A nanobody against a Microvirus nonstructural protein

The target, a nonstructural protein from Microvirus sp. or one domain of it: MKKLYAIIDTASTLIIGGVHVFAHDAAAIRFFGDLVGDPQTMMGRHPNDHNLLALASLDEETGELLTDGCPSVVVTGAALKASQQQAQEQAERSNG

The starting nanobody: EVQLVESGGGLVQAGGSLRLSCVASGITLGNAFLAWYRQPPGNERDWVATIVAEDTSYADSVKGRFTVSRDNAKNTLYLQMNSLEPEDTATYYCWDYYFDIWGQGTLVTVSS

Here is the predicted structure of the unmutated complex.
């Protein structure tokens, strides 16, 4: 069983970049976190305007898509940016 | 040195509750990207729950029963486990994403 995820631009209410498949939320959060941490992406430049959504589950044996009707927010770009800034500050203090 | 140390595991009857703790040293948890994983006997580690700042996410198998939280004053991550089932038996680990460190684990045994 896999899950389908997308990134929403909350300013436009549009899904951007397409649909992503991961085994569970933790893998999707890592993926989205890497994008938020990359200043060359829209998510990295505008983390407060992007959230990670869970859309549906995929049964890999049958190909069936299972949904409970409503996408749900898994994690916000704002939360990931705050976490990354804190980690960077701590790493810099350890070196300084 | 950065360290994570889990505690609070033990033997509990099915339907019971436990609260696990993960104490951090060498870093401030604050808004950290932290997770709980578990390794059932003879199996691989499975994801349980994640917290990033105030945002939480749970594996389907624990939703509604487990709650992850942090207490920044104590620099501690918690996992409140309610309505425990024998399949929750595992060694539970906490993990920090950015520093890529794991604790040593705490054993939870749920008997029927």

The site is largely helical. One target helix presents Asp25, Ala26, Ile29, Arg30 and Asp34, another runs from Ala79 to Arg93, and a strand contributes Val74 to Thr76. The binder's CDR1 lies mainly along the second helix, CDR2 reaches the strand, and CDR3 meets both helices. Numbering is sequential along each chain, not by an antibody scheme.

All structures and outcomes here are computed, and none has been tested experimentally. Each variant changes the incumbent, the best binder so far, and is compared with it.

1. Ala53Val with Tyr98Asn gives a better predicted binder. Val53, like alanine, rests on the target's Ala79. Asn98 gives up tyrosine's hydrogen bond to target Gln84 but bonds to both backbone and side chain of target Ser83, which suits a short amide. Either change could be responsible, and both enter the incumbent.

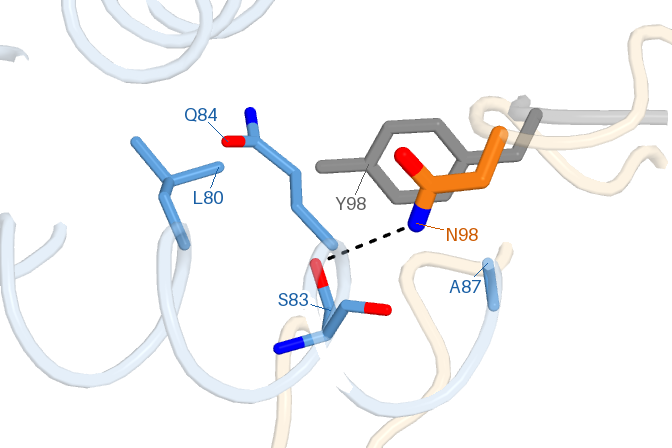
Tyr98Asn near target Ser83, Gln84 and Ala87, with the old side chain gray, the new one orange and target residues blue. These views use one predicted model apiece and draw its polar contacts as dashes; some don't hold up in repeat predictions, and the text doesn't count them.

2. Val52Met with Asp55Gln underperforms badly in silico, and no reliable binding position emerges. Val52 had fitted against the target's Val75, Ala79 and Leu80, while Asp55 hydrogen-bonded to target Thr76. Methionine may be too long for that hydrophobic patch. The pair is dropped.

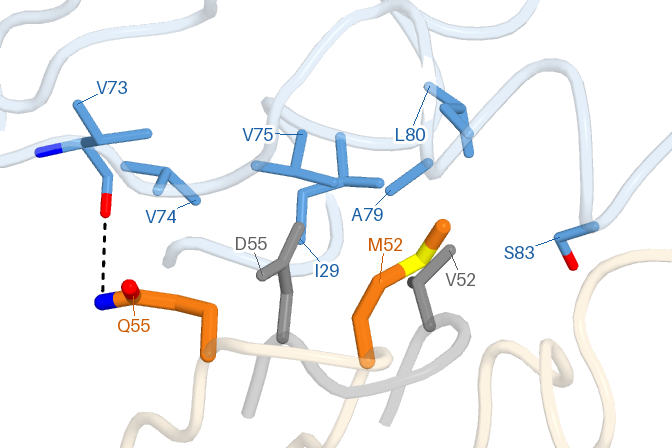
Val52Met and Asp55Gln near target Val75, Ala79 and Leu80.

3. For Gly30His with Asp55Gln, the predicted effect is positive. Gln55 preserves the hydrogen bonds to the target's Thr76 and also lies against that residue, while His30, like glycine, only grazes target Gln86. Both are kept. Since glutamine is tolerated here, methionine becomes the likelier cause of the previous result.

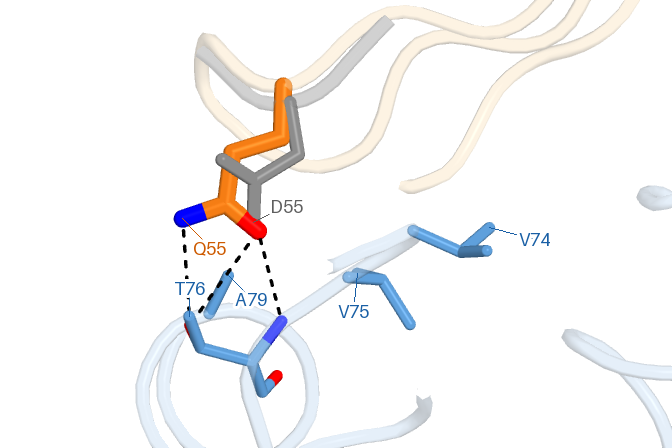
Asp55Gln beside target Val75 and Thr76.

4. Phe33Val with Thr50Pro is expected to be a much weaker binder. Val33 still meets the target's Leu80 but loses the ring's contact with target Ile29. Pro50 touches target Asp25, and the whole binder shifts. Lost hydrophobic coverage or a backbone strained by proline could explain the decline.

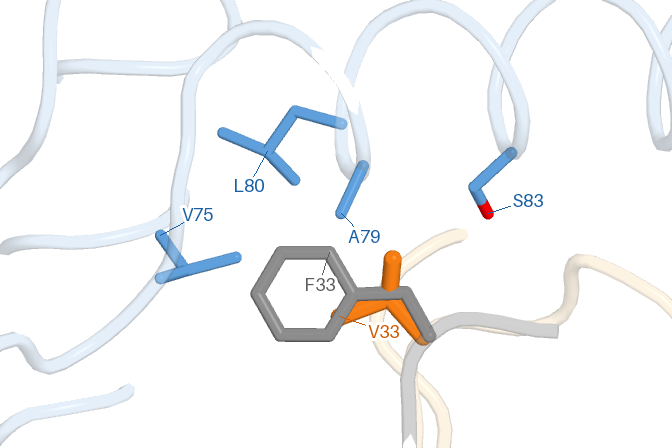
Phe33Val near target Leu80 and Ser83, with the old binder superposed on the new pose.

5. Thr50Arg with Tyr97Arg has a strongly negative predicted effect, leaving the complex uncertain. Tyr97 had leaned on the target's Arg30 and hydrogen-bonded to its Asp34. Arginine could pair with the aspartate but may be repelled by Arg30, and Arg50 would bring bulk and charge toward the target's nonpolar Ala26 and Ile29.

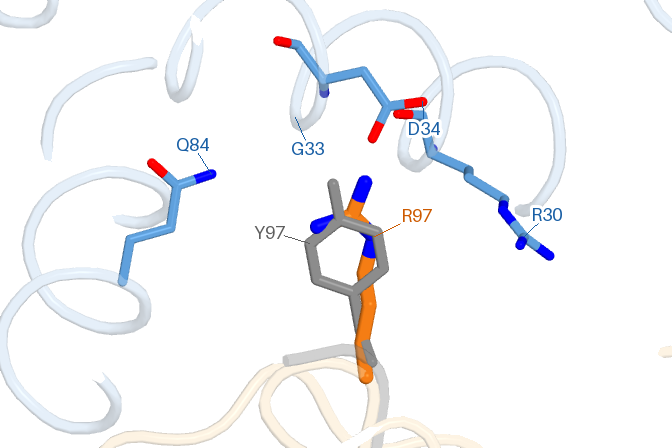
Tyr97Arg near target Arg30 and Asp34, with the variant superposed on the earlier pose.

6. Val52Phe with Phe99Tyr is a far poorer predicted binder and cannot be placed reliably. A ring at position 52 plausibly overcrowds the patch that valine occupies. Phe99 had rested on the target's Ala87 and Gln90, and the added hydroxyl cannot be judged separately.

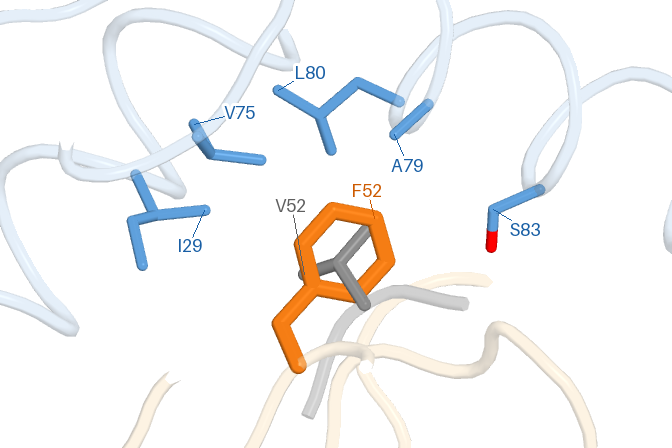
Val52Phe near target Val75, Ala79 and Leu80.

7. Ser57Asn with Asn98Val underperforms by a wide margin in silico, without a dependable model of the complex. Valine's side chain cannot reproduce the hydrogen bonds from Asn98 to the target's Ser83. Asparagine may also fit less well than the small serine that bonded to target Asp25.

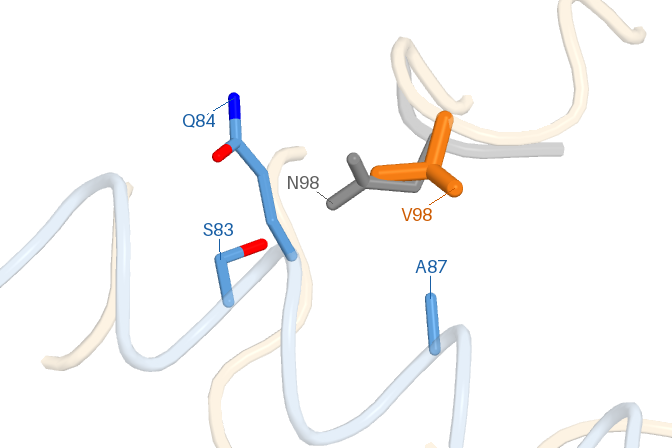
Asn98Val near target Ser83, Gln84 and Ala87.

8. With Val52Pro and Gln55Pro, the predicted effect is severely negative and the binding position is unresolved. Proline removes the amide that bonded to the target's Thr76, and two backbone-restricting residues probably distort CDR2 where it meets target Val75, Ala79 and Leu80.

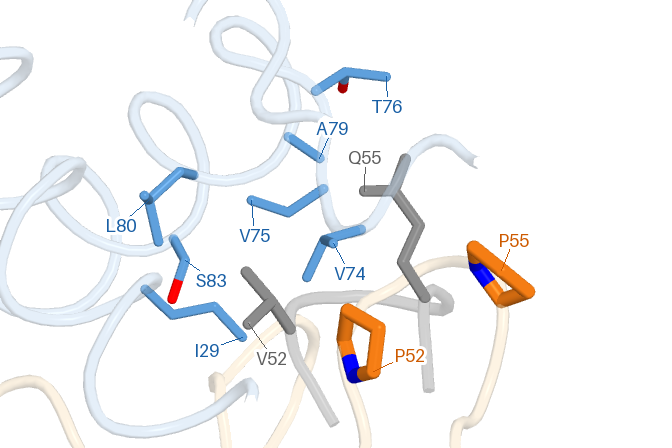
Val52Pro and Gln55Pro near target Val75, Thr76, Ala79 and Leu80.

9. Ala32Asn with Ser57Tyr is expected to be a far weaker binder. Asn32 hardly engages the target. Tyr57 reaches the target's Ile29 and Val74, bonding to the latter's backbone, but abandons target Asp25. Binder Trp47 also loses Asp25, and binder Val52 loses target Val75, suggesting that the ring displaces useful neighbors.

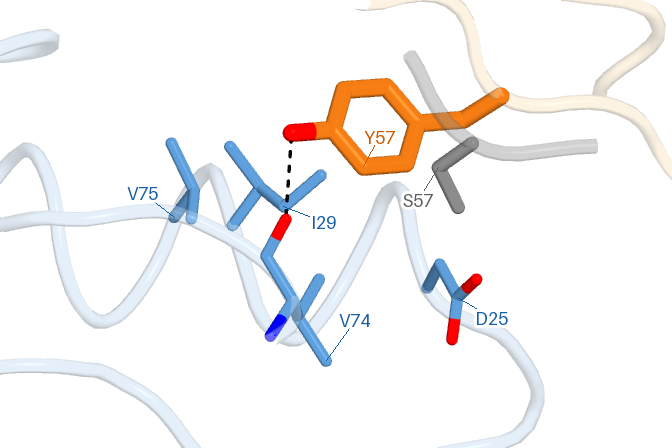
Ser57Tyr among target Asp25, Ile29, Val74 and Val75.

10. Val53Asp with Gln55Ser yields a poorer predicted binder. Asp53 nearly loses touch with the target's Ala79, whose methyl group offers a carboxylate little. Ser55 still meets target Val75 but makes no hydrogen bond to Thr76, perhaps because it is too short.

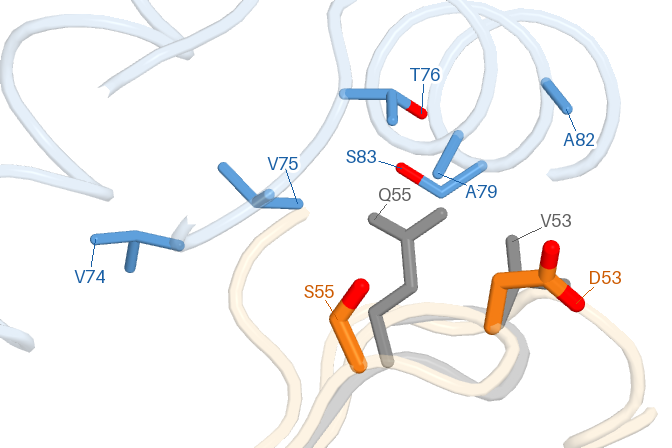
Val53Asp and Gln55Ser near target Val75, Thr76 and Ala79.

11. Thr28Glu with Asn31Asp outperforms the incumbent in silico. Glu28 forms a salt bridge with the target's Arg93, which neutral threonine could not, and its backbone now bonds to target Gln86 as well as Gln90. The binder's Asp31 and His30 both settle against Gln86. The charge pair is an attractive explanation, though it is not isolated. Both changes are retained.

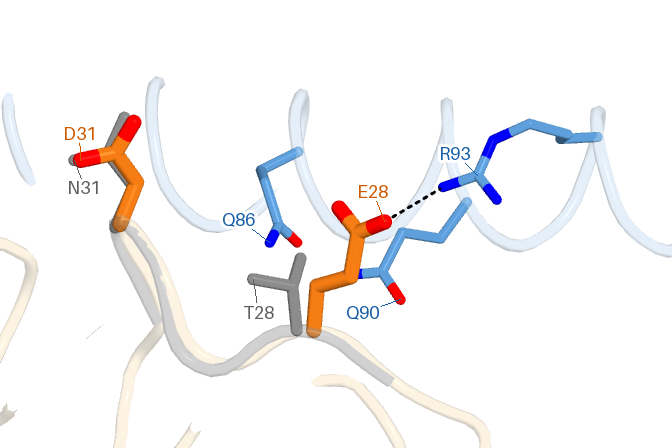
Thr28Glu and Asn31Asp near target Gln86, Gln90 and Arg93.

12. The predicted effect of Val53Phe with Gln55Trp is negative. Phe53 extends from the target's Ala79 to Ala82, and Trp55 spreads over target Val73, Val75 and Thr76. However, the hydrogen bonds to Thr76 disappear, and binder Asp31 leaves target Gln86. Broader nonpolar contact apparently fails to compensate.

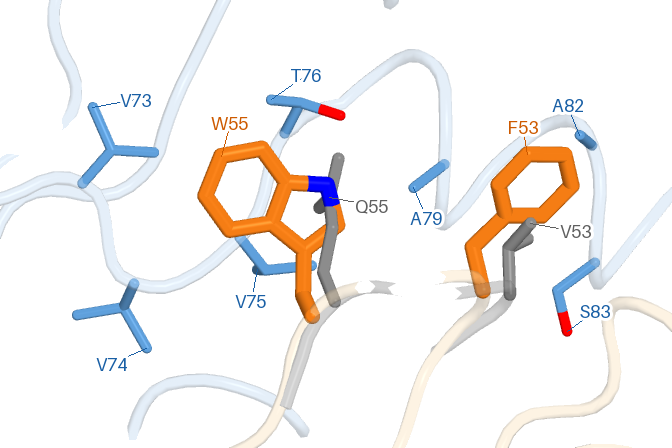
Val53Phe and Gln55Trp near target Val73, Val75, Thr76, Ala79 and Ala82.

13. Asp31Ser with Val52Leu is a much poorer predicted binder. Locally little seems amiss: Ser31 hydrogen-bonds to the target's Ser83 and Gln86, and Leu52 touches the same residues as valine. But binder Glu28 loses target Gln90 and Arg93, so one of the changes may reposition CDR1.

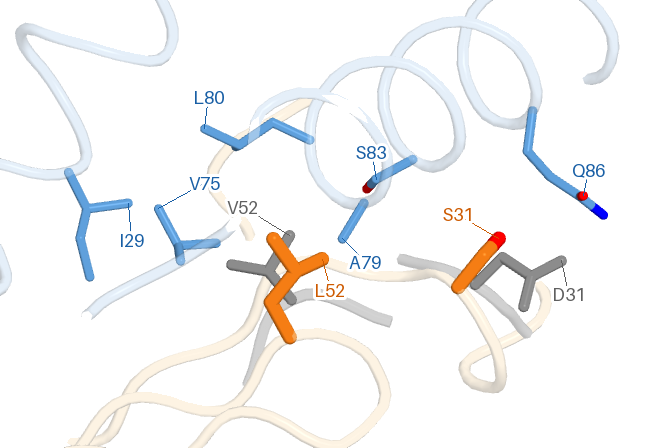
Asp31Ser and Val52Leu near target Val75, Ala79, Leu80, Ser83 and Gln86.

14. Thr50Ile with Val53Tyr underperforms heavily in silico. Ile50 makes firmer contact than threonine with the target's Ala26 and Ile29, while Tyr53 remains on target Ala79. Binder Glu28 again loses its salt bridge, and Asp31 its contact with target Gln86. The extra bulk may alter how the binder sits.

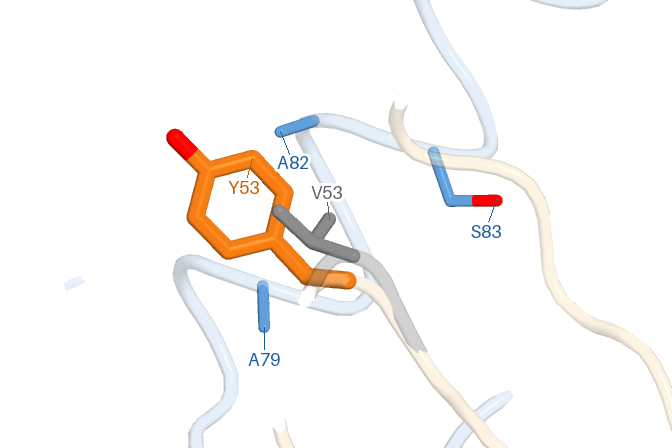
Val53Tyr beside target Ala79, Ala82 and Ser83.

15. Val53Thr with Asn98Arg is expected to be a much weaker binder, and no trustworthy complex results. Threonine keeps valine's shape but puts a hydroxyl by the target's nonpolar Ala79. Arginine is probably too long to reproduce asparagine's close hydrogen bonds with target Ser83.

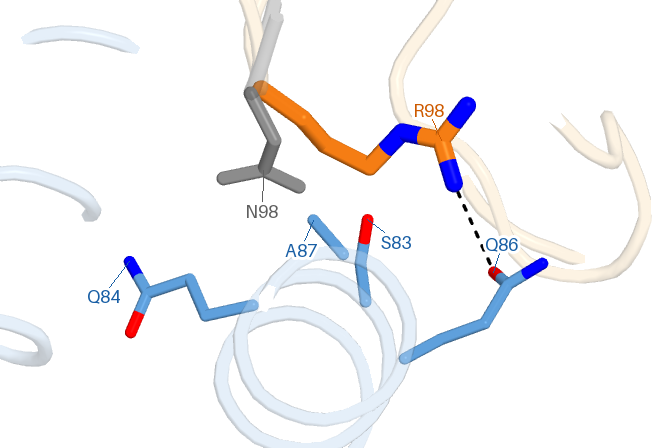
Asn98Arg near target Ser83, Gln84 and Ala87.

16. Phe33Met with Phe99Leu has a negative predicted effect. Met33 keeps the target's Ile29 but loses Leu80, and Leu99 keeps target Ala87 but loses Gln90. The Glu28 salt bridge and the bond from binder Tyr97 to target Asp34 also lapse. Each ring seems to span a surface that its replacement covers only partly.

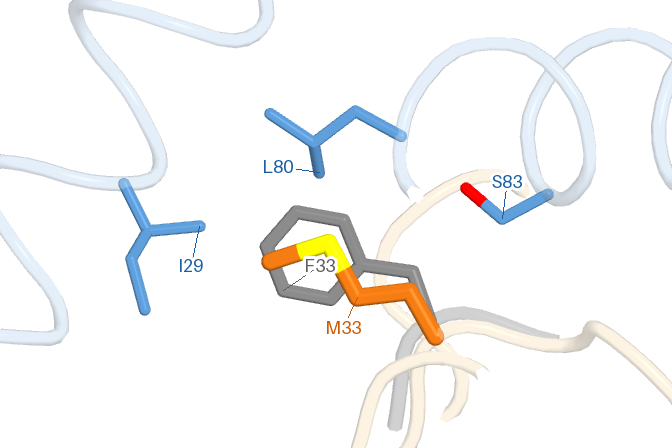
Phe33Met near target Ile29, Leu80 and Ser83.

17. Glu28Thr with Val53Glu makes a far poorer predicted binder. Thr28 holds on to the target's Gln90, but the salt bridge to Arg93 is gone and CDR1 loosens around target Gln86. Glu53 places a charge beside target Ala79. Both changes may contribute.

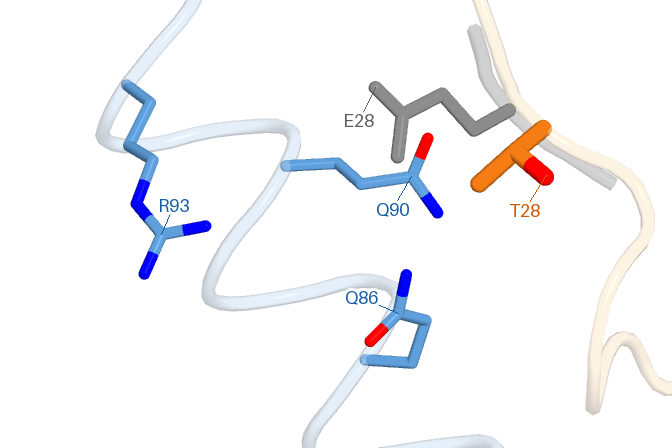
Glu28Thr near target Gln86, Gln90 and Arg93.

18. Ala32Gly with Glu54Asp is expected to be a stronger binder. The contacts do not explain why: position 32 only brushes the target's Ser83 before and after, and position 54 has no lasting target contact. An effect on loop shape is possible. Both changes join the incumbent.

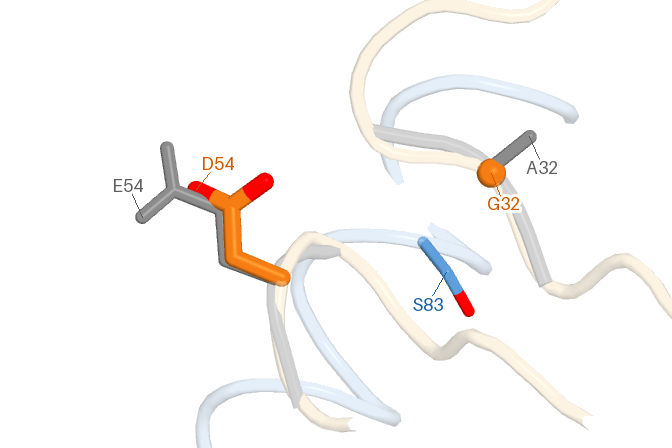
Ala32Gly and Glu54Asp, with target Ser83.

19. Thr50Ile with Ser57Thr underperforms in silico. Ile50 again lies against the target's Ala26 and Ile29, and Thr57 preserves the hydrogen bond to target Asp25. No lost contact accounts for the result, although slight crowding is conceivable.

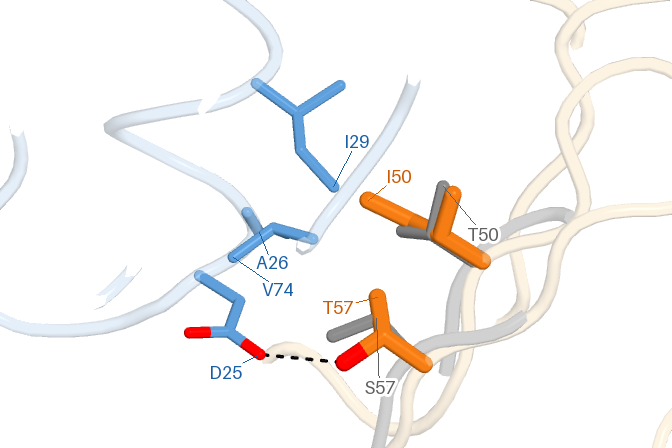
Thr50Ile and Ser57Thr near target Asp25, Ala26 and Ile29.

The best design is variant 18, a far better predicted binder than the start, with a confidently modelled interface. It carries Thr28Glu, Gly30His, Asn31Asp, Ala32Gly, Ala53Val, Glu54Asp, Asp55Gln and Tyr98Asn.

Its sequence: EVQLVESGGGLVQAGGSLRLSCVASGIELHDGFLAWYRQPPGNERDWVATIVVDQTSYADSVKGRFTVSRDNAKNTLYLQMNSLEPEDTATYYCWDYNFDIWGQGTLVTVSS

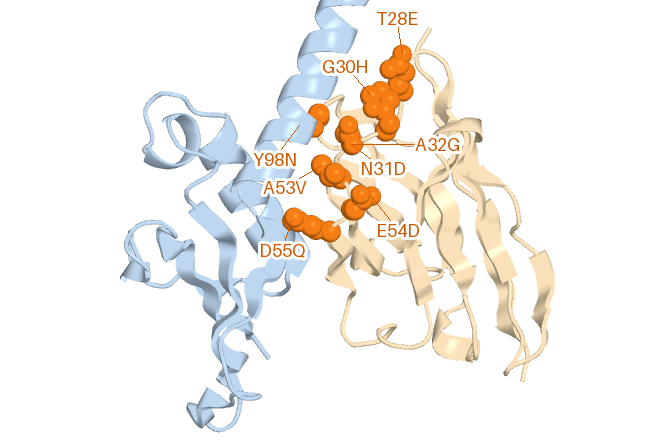
The final complex, with the target pale blue, the binder pale orange and side chains that differ from the start as orange spheres.

Because changes came in pairs, preferences at single positions remain inferences. The predictions favor a closely fitted hydrophobic center: binder Val52 against target Val75, Ala79 and Leu80, Val53 against target Ala79, and the ring of Phe33 across target Ile29 and Leu80. The binder's Trp47 covers target His24 to Ala26, and its Phe99 covers target Ala87 and Gln90.

Around that center, they favor polar side chains of suitable reach: an acid at binder position 28 for target Arg93, glutamine at 55 for target Thr76, serine at 57 for target Asp25, tyrosine at 97 for target Arg30 and Asp34, and asparagine at 98 for target Ser83. They disfavor larger residues at binder positions 50, 52 and 57, polar or aromatic ones at 53, proline in CDR2, and loss of the rings at 33 and 99. Added contact is not enough in these models, particularly when it costs an established hydrogen bond or salt bridge.